Side-chain substitutions in a nanobody against a bacterial VOC domain-containing protein

The target is a bacterial VOC domain-containing protein: MSTELGYFTLDTPDIDRARAFYGGLFGWTFDDAASHETYAHVADAGIPFGFVKGEHRDYSHLYFRVDDIDAVCAQIVDLGGKCAVPASSKSGRSVKASDDQGVSFSLWEPA

The starting binder is a nanobody of 119 residues: DVQLVESGGGLVQAGGSLRLSCAASGFTFDNTYDYWGRQAPGKGREWVSGIHGVTGSTAYASSVKGRFTISRDNAKNTLYLQMNNLKPEDTALYYCARLPLPGRGEIYWGQGTQVTVSS

The predicted pose of the binder on its target:
Amino acid sequence: MSTELGYFTLDTPDIDRARAFYGGLFGWTFDDAASHETYAHVADAGIPFGFVKGEHRDYSHLYFRVDDIDAVCAQIVDLGGKCAVPASSKSGRSVKASDDQGVSFSLWEPA
Amino acid sequence: DVQLVESGGGLVQAGGSLRLSCAASGFTFDNTYDYWGRQAPGKGREWVSGIHGVTGSTAYASSVKGRFTISRDNAKNTLYLQMNNLKPEDTALYYCARLPLPGRGEIYWGQGTQVTVSS
């Protein structure tokens, strides 16, 4: 059994410019059905990720893929961390968490 | 289901302030990208400001930067837009939106609240 990095977000001040830059640099394509003026989804970069409109230039938010989000949330709390309440969307279930020192991450249980 | 309901709009004089609220009903949903948009009469929709629900990272359209502040209270499942130094060109229907992450094309929209700024 392995837990793996399953998704992440990056800030960009300009979605269209990010699409042009990384499309030109790496040949990445963007999932038009999942993308909007405020979010661009990259599915063909090995690990899927999304650009969101934001002003940070050196920040990403990591999602660790898990098989049982409720069990992992309980383990986080047992280890001294924090875990919000998991919520559902079309992509599955996700939750905001932090370790026992306040380092932020999320869990994702795919649909 | 997530439902979004805006409030706090109204008539205000130029130079005044308003605070918009967007209450999300249902389960707390931190892993979202939330934003405010607006639509003035006879114009297309304009993105105004956005916030990453987990990181708190924000961004603003250049036309409102320094005057508007987006914030989010996760405990109340509510998105806010503090609008200061309002101008007649800020007159519009203001709506909130919530995009679950990871993104799969799903966006929840509010119906909007009218803001009218008189000169």

Numbering runs sequentially along each chain and follows no antibody scheme. The site spans target strands bearing Tyr7, Thr9, Asp11, Tyr39, His61, Tyr63, Lys96 and Trp108, together with loops that include His36 to Thr38 and Ala87 to Ser91. The binder meets this mix of aromatic, polar and charged groups with its three binding loops (CDR1, CDR2 and CDR3) and some framework residues. All structures and outcomes here are computed predictions, untested by experiment. Each candidate is built from the best design so far, the incumbent, and compared with it.

Predicted binding after Val54Ile, in CDR2, is about on par with that of the starting design. Valine rests against the target's His61 and Lys96, and its backbone hydrogen-bonds to that lysine. Isoleucine touches the same residues but lacks the bond. There seems to be room for a slightly larger branched side chain, though no net reward, so valine stays.

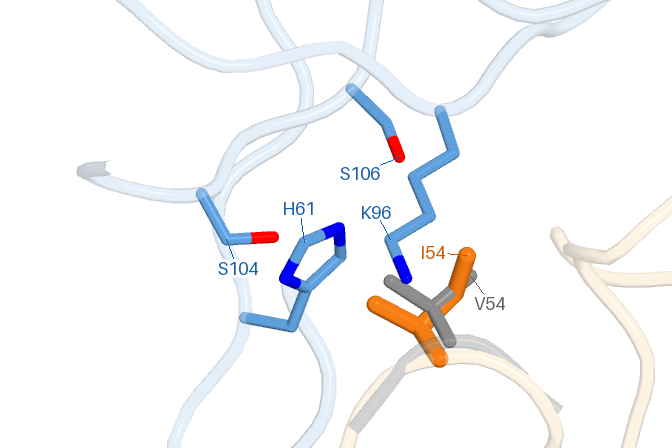
Val54Ile beside target His61 and Lys96, with the old side chain in gray, the new one in orange and target residues in blue. Dashes in these pictures mark polar contacts in a single prediction; some don't hold up in repeat predictions, and the text doesn't count them.

The Pro102Ser candidate, altered in CDR3, is judged far worse than the incumbent in predicted binding. Proline lies against the target's Tyr7, Ser91 and Trp108. The serine complex cannot be modelled reliably, so its contacts are unknown. Proline both stiffens a loop and offers a nonpolar ring to aromatic neighbours, and serine plausibly gives up both advantages.

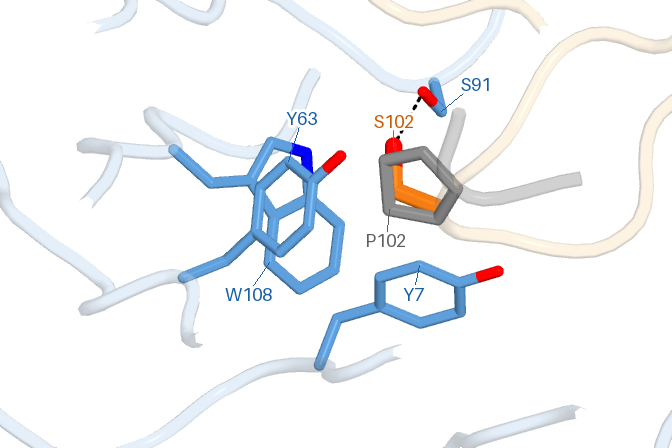
Pro102Ser with target Tyr7, Tyr63, Ser91 and Trp108.

The model suggests that Asn31Leu, in CDR1, leaves affinity lower than before. Asparagine hydrogen-bonds to the target's Tyr63 and Ser106 and touches its Ser94. Leucine is similar in size, but its side chain cannot bond to hydroxyl groups. That is a likely cause, although no dependable structure of this candidate is available to check it.

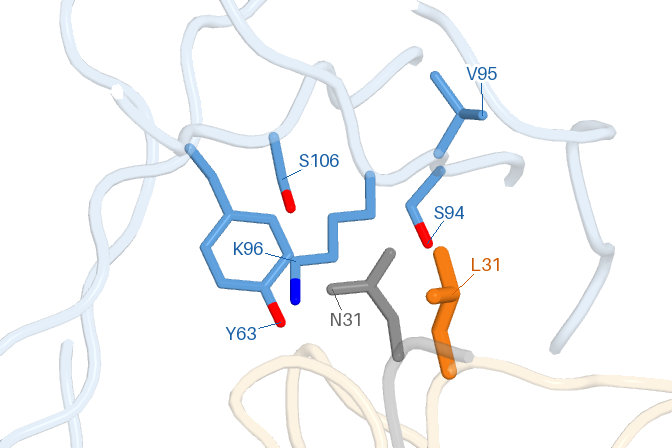
Asn31Leu among target Tyr63, Ser94 and Ser106.

With His52Arg, in CDR2, predicted engagement of the target intensifies greatly. Histidine hydrogen-bonds to target Thr9. Arginine keeps that bond, forms a salt bridge with target Asp11 and lies against target Val52. Its length and positive charge appear well suited to reaching the acidic side chain.

The surroundings adjust too. Among other shifts, binder Ser57 gives up its hydrogen bond to target Asp11, binder Tyr33 loses its bond to the backbone of target Lys53, and binder Tyr35 gains one to target Glu37. The benefit may therefore extend beyond the salt bridge. This candidate becomes the incumbent, and Arg52 is carried forward.

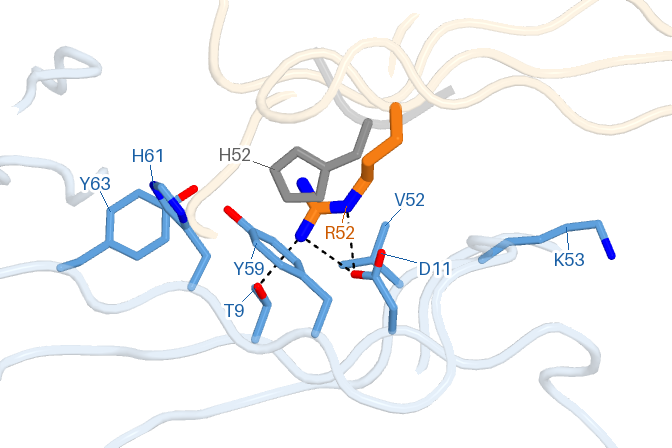
His52Arg with target Thr9, Asp11 and Val52.

The Val54Asp candidate, built from this new incumbent, is predicted to be the weaker binder. Valine now touches the target's Tyr59, His61 and Lys96. Aspartate keeps only His61 of these and hydrogen-bonds to target Tyr63, while binder Asn31 loses its hold on that tyrosine. A new polar bond may be worth little when it displaces an existing one and costs nonpolar contact.

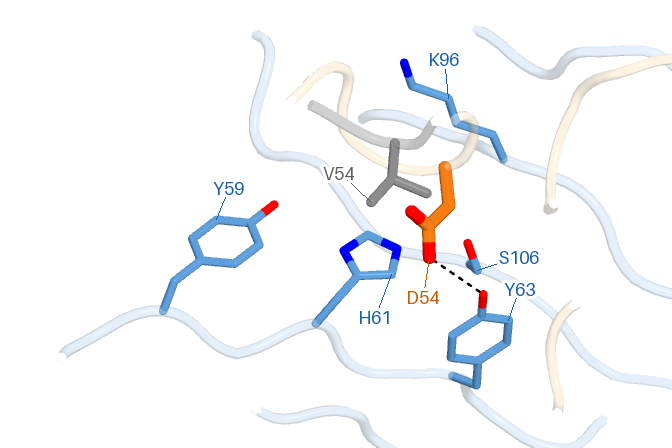
Val54Asp with target Tyr59, His61, Tyr63 and Lys96.

Computed binding after Arg52Phe is far worse than that of the incumbent. Phenylalanine can reproduce neither arginine's hydrogen bond to target Thr9 nor its salt bridge with target Asp11. The model settles on no trustworthy arrangement for this candidate, but the result suggests that bulk cannot stand in for polar chemistry here.

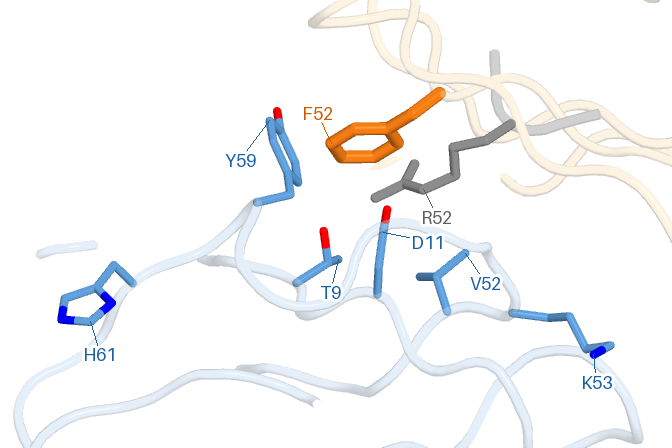
Arg52Phe near target Thr9, Asp11 and Val52.

Set against the incumbent, the CDR3 substitution Glu106Gln is judged much worse in predicted binding. Glutamate lies along the target's Ser89 and Lys90 and hydrogen-bonds to the lysine's backbone. Glutamine preserves the interactions with the lysine and loses the contact with the serine. So small a change in contacts hardly explains the drop, which may instead reflect removing a negative charge near a positive one.

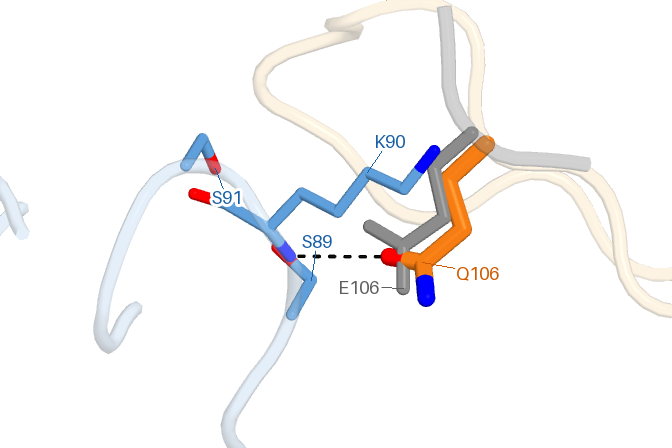
Glu106Gln beside target Ser89, Lys90 and Ser91.

According to the model, Pro102Gly leaves affinity far lower than before. In the incumbent, proline nestles among the target's Tyr7, Tyr63 and Trp108, with a backbone hydrogen bond to target Ser91. The glycine candidate cannot be placed with confidence. As with serine, the likely costs are a looser loop and the loss of a ring that fits this aromatic cluster.

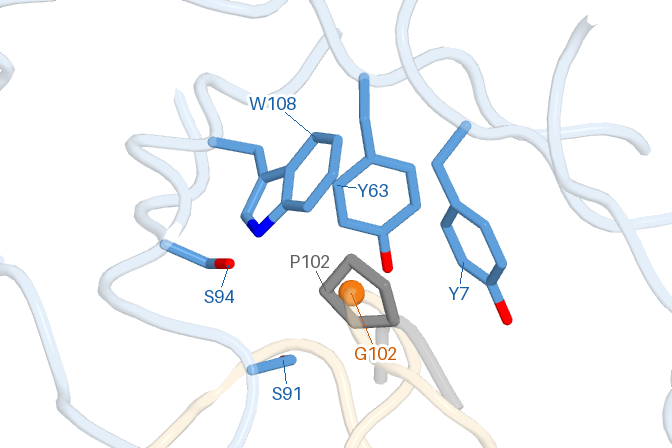
Pro102Gly among target Tyr7, Tyr63, Ser91 and Trp108.

Modelled engagement wanes sharply with Asp30Phe, in CDR1. Aspartate sits against target Lys96, whereas phenylalanine touches target Ala84 instead. Binder Asn31 also loses its hydrogen bond to target Tyr63, and binder Pro100 parts from target Ser89. A small acidic residue probably suits the nearby lysine, while a large ring appears to disturb other contacts.

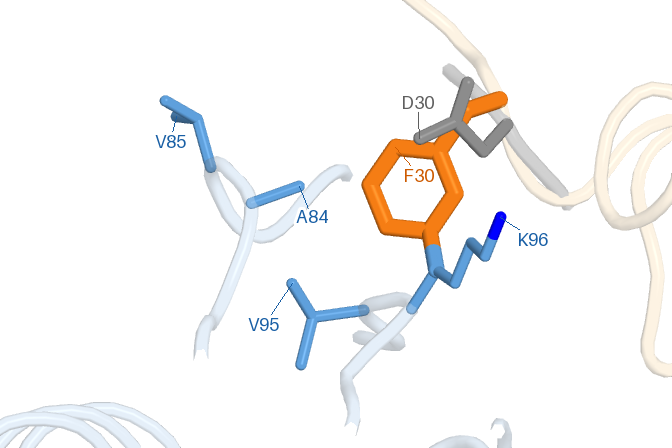
Asp30Phe with target Ala84 and Lys96.

Made from the incumbent, the Glu106Ile candidate is expected to be the weaker binder. Isoleucine still touches target Lys90 but loses the hydrogen bond to its backbone and the contact with target Ser89. Both neutral replacements fall short, which is consistent with a role for charge. The contacts do not explain why isoleucine suffers less than glutamine, the closer mimic.

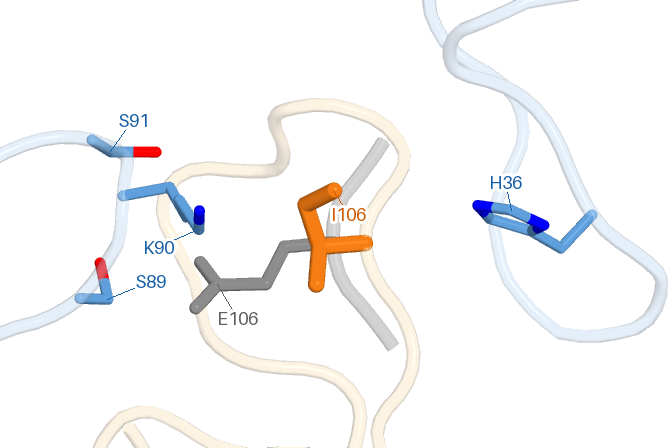
Glu106Ile near target His36, Ser89 and Lys90.

After Tyr35Leu, in CDR1, predicted binding is far poorer than the incumbent's. Tyrosine hydrogen-bonds to target Glu37 and leans on both that residue and target Thr38. No reliable geometry emerges for leucine. Being shorter and without a hydroxyl, it presumably cannot hold this target loop in the same way.

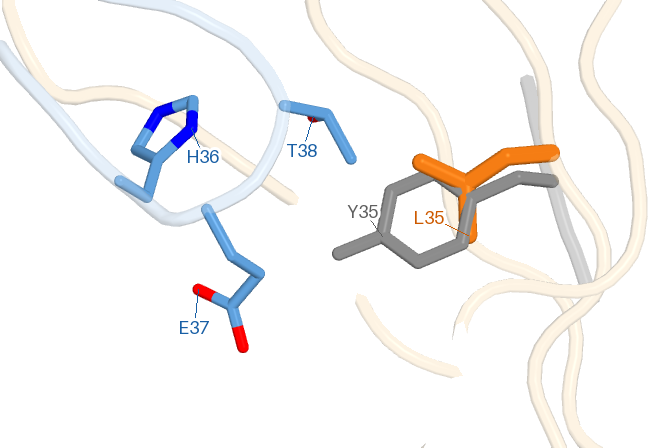
Tyr35Leu beside target His36, Glu37 and Thr38.

The Gly103Pro candidate, changed in CDR3, is judged far worse than the incumbent in computed binding. Glycine's backbone hydrogen-bonds to target Tyr7. Proline, which has no backbone amide hydrogen and allows fewer conformations, trades that bond for contact with the target's Tyr7 and Tyr39. Meanwhile, binder Arg52 gains a hydrogen bond to target Tyr63 but loses its salt bridge with target Asp11. Part of the cost of reshaping one loop may thus be paid in another.

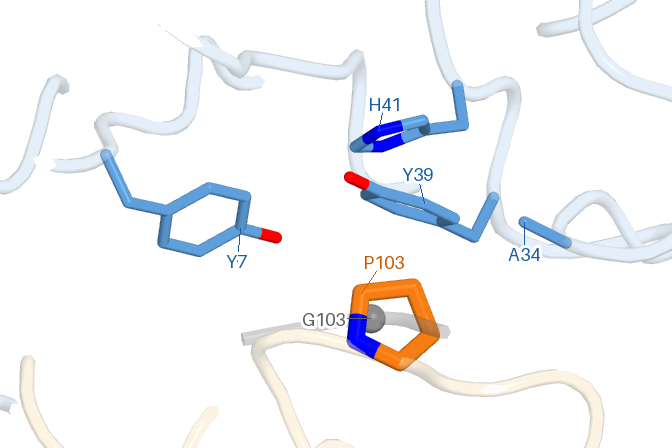
Gly103Pro with target Tyr7 and Tyr39.

The model suggests that Pro100Phe, also in CDR3, leaves affinity higher than before. Both side chains touch target Ser89, so the changes in partners lie further along the loop. Binder Leu101 gains contact with target Thr9, binder Pro102 meets target Ser94, and binder Arg104 leaves target Ser91 and forms a salt bridge with target Asp31. Backbone hydrogen bonds from binder Leu101 and Gly103 to the target are lost.

The gain may come from letting the loop resettle once this proline is gone, from the larger ring, or from both. This candidate becomes the incumbent, carrying His52Arg + Pro100Phe.

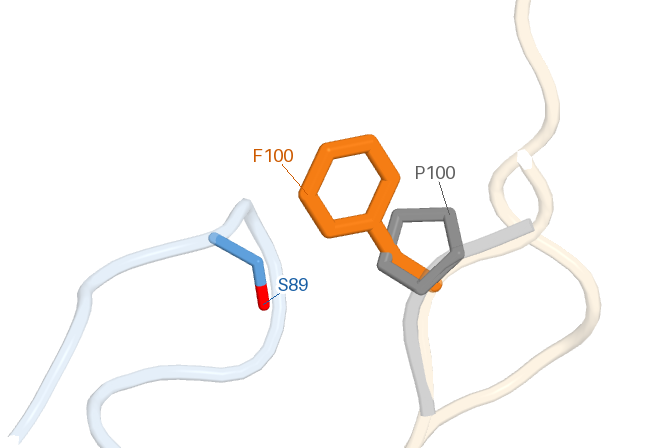
Pro100Phe beside target Ser89.

With Arg104Val, in CDR3, predicted engagement wanes. Arginine pairs with target Asp31 and both hydrogen-bonds to and rests against target His41. Valine only grazes the target's Ala34, Tyr39, His41 and Ser91. It seems too short and too nonpolar to make use of this patch.

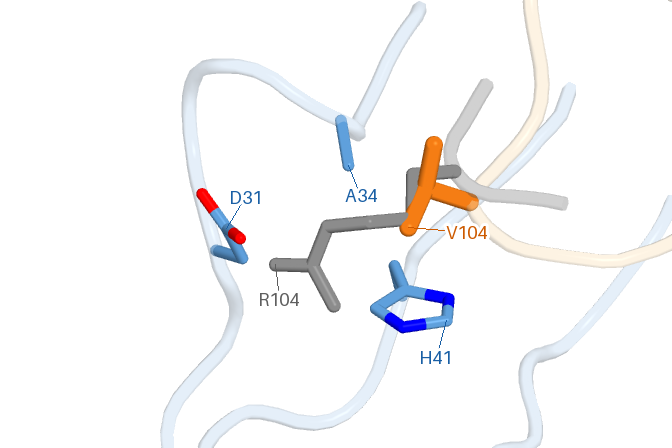
Arg104Val with target Asp31, Ala34 and His41.

The Arg104Lys candidate is predicted to be neither appreciably stronger nor weaker than the incumbent. Lysine stays against target His41 without arginine's hydrogen bond or its salt bridge to target Asp31. Those particular bonds therefore look dispensable, and a long, positively charged side chain that reaches the histidine may be enough. Arginine is retained.

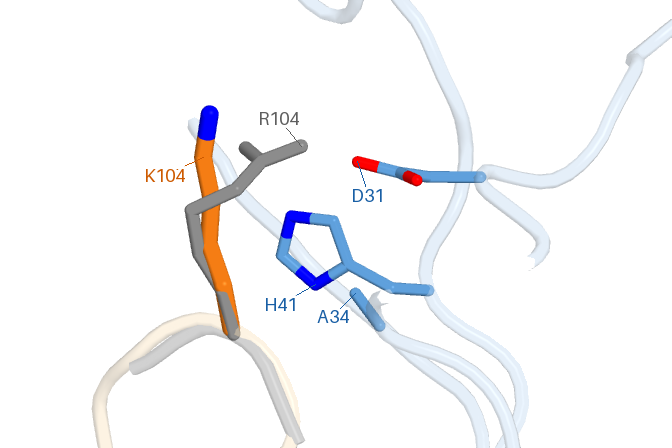
Arg104Lys with target Asp31, Ala34 and His41.

Modelled binding after Val54Ala is far worse than that of the incumbent. The backbone hydrogen bond to target Lys96 survives, but alanine's methyl group no longer fills the space against the target's Tyr59, His61 and Lys96. Isoleucine earlier lost the bond and kept the packing at no clear cost, so side-chain contact appears to matter more at this position.

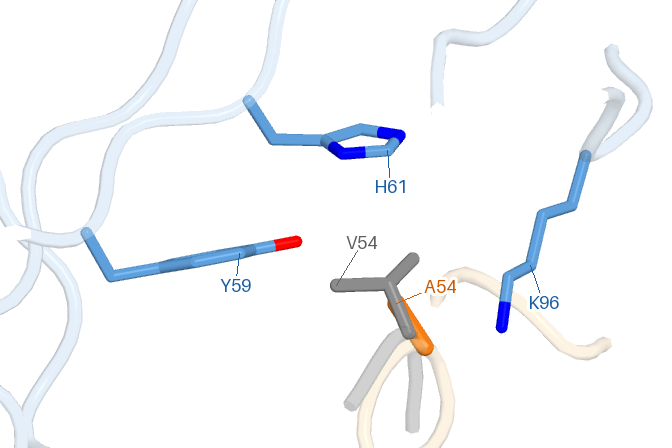
Val54Ala among target Tyr59, His61 and Lys96.

Compared with the incumbent, the Val54Asn candidate is judged worse in predicted binding. Asparagine keeps the backbone bond to target Lys96 and adds a hydrogen bond to target Tyr59, which it still touches. It no longer packs against the target's His61 or Lys96, however, and binder Asn31 loses a bond to target Ser94. Like aspartate, it costs less than alanine, perhaps because it preserves part of valine's packing.

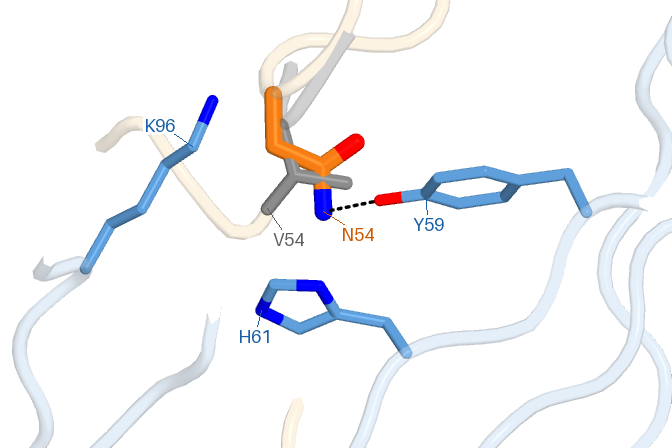
Val54Asn among target Tyr59, His61 and Lys96.

The best design overall is His52Arg + Pro100Phe, predicted to bind far better than the start and modelled with a confident interface. Its sequence is: DVQLVESGGGLVQAGGSLRLSCAASGFTFDNTYDYWGRQAPGKGREWVSGIRGVTGSTAYASSVKGRFTISRDNAKNTLYLQMNNLKPEDTALYYCARLFLPGRGEIYWGQGTQVTVSS

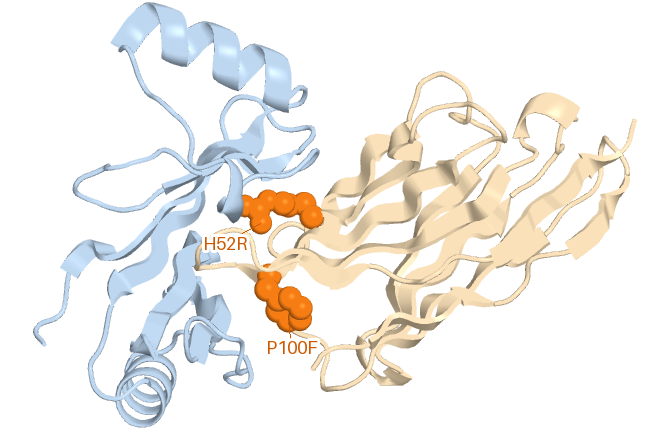
The whole final complex, with the target in pale blue, the binder in pale orange and the side chains from His52Arg + Pro100Phe as orange spheres.

Against this target, the predictions favor a binder that engages through all three loops. In CDR1, they favor a small acidic residue at position 30 beside target Lys96, an asparagine at 31 to bond with the target's Tyr63, Ser94 and Ser106, and a tyrosine at 35 to reach target Glu37. In CDR2, they favor arginine at 52, facing the target's Thr9 and Asp11, and a branched nonpolar residue at 54 against the target's His61 and Lys96. In CDR3, they prefer phenylalanine to proline at 100, with proline at 102 among the target's aromatic rings, glycine at 103, arginine or lysine at 104 against target His41, and glutamate at 106 beside target Lys90.

The same predictions argue against putting nonpolar side chains in place of the binder's polar contacts, shrinking position 54 or making it polar, and neutralizing position 106. They also discourage removing the proline at 102 or adding one at 103: whether a rigid residue suits CDR3 appears to depend on exactly where it sits.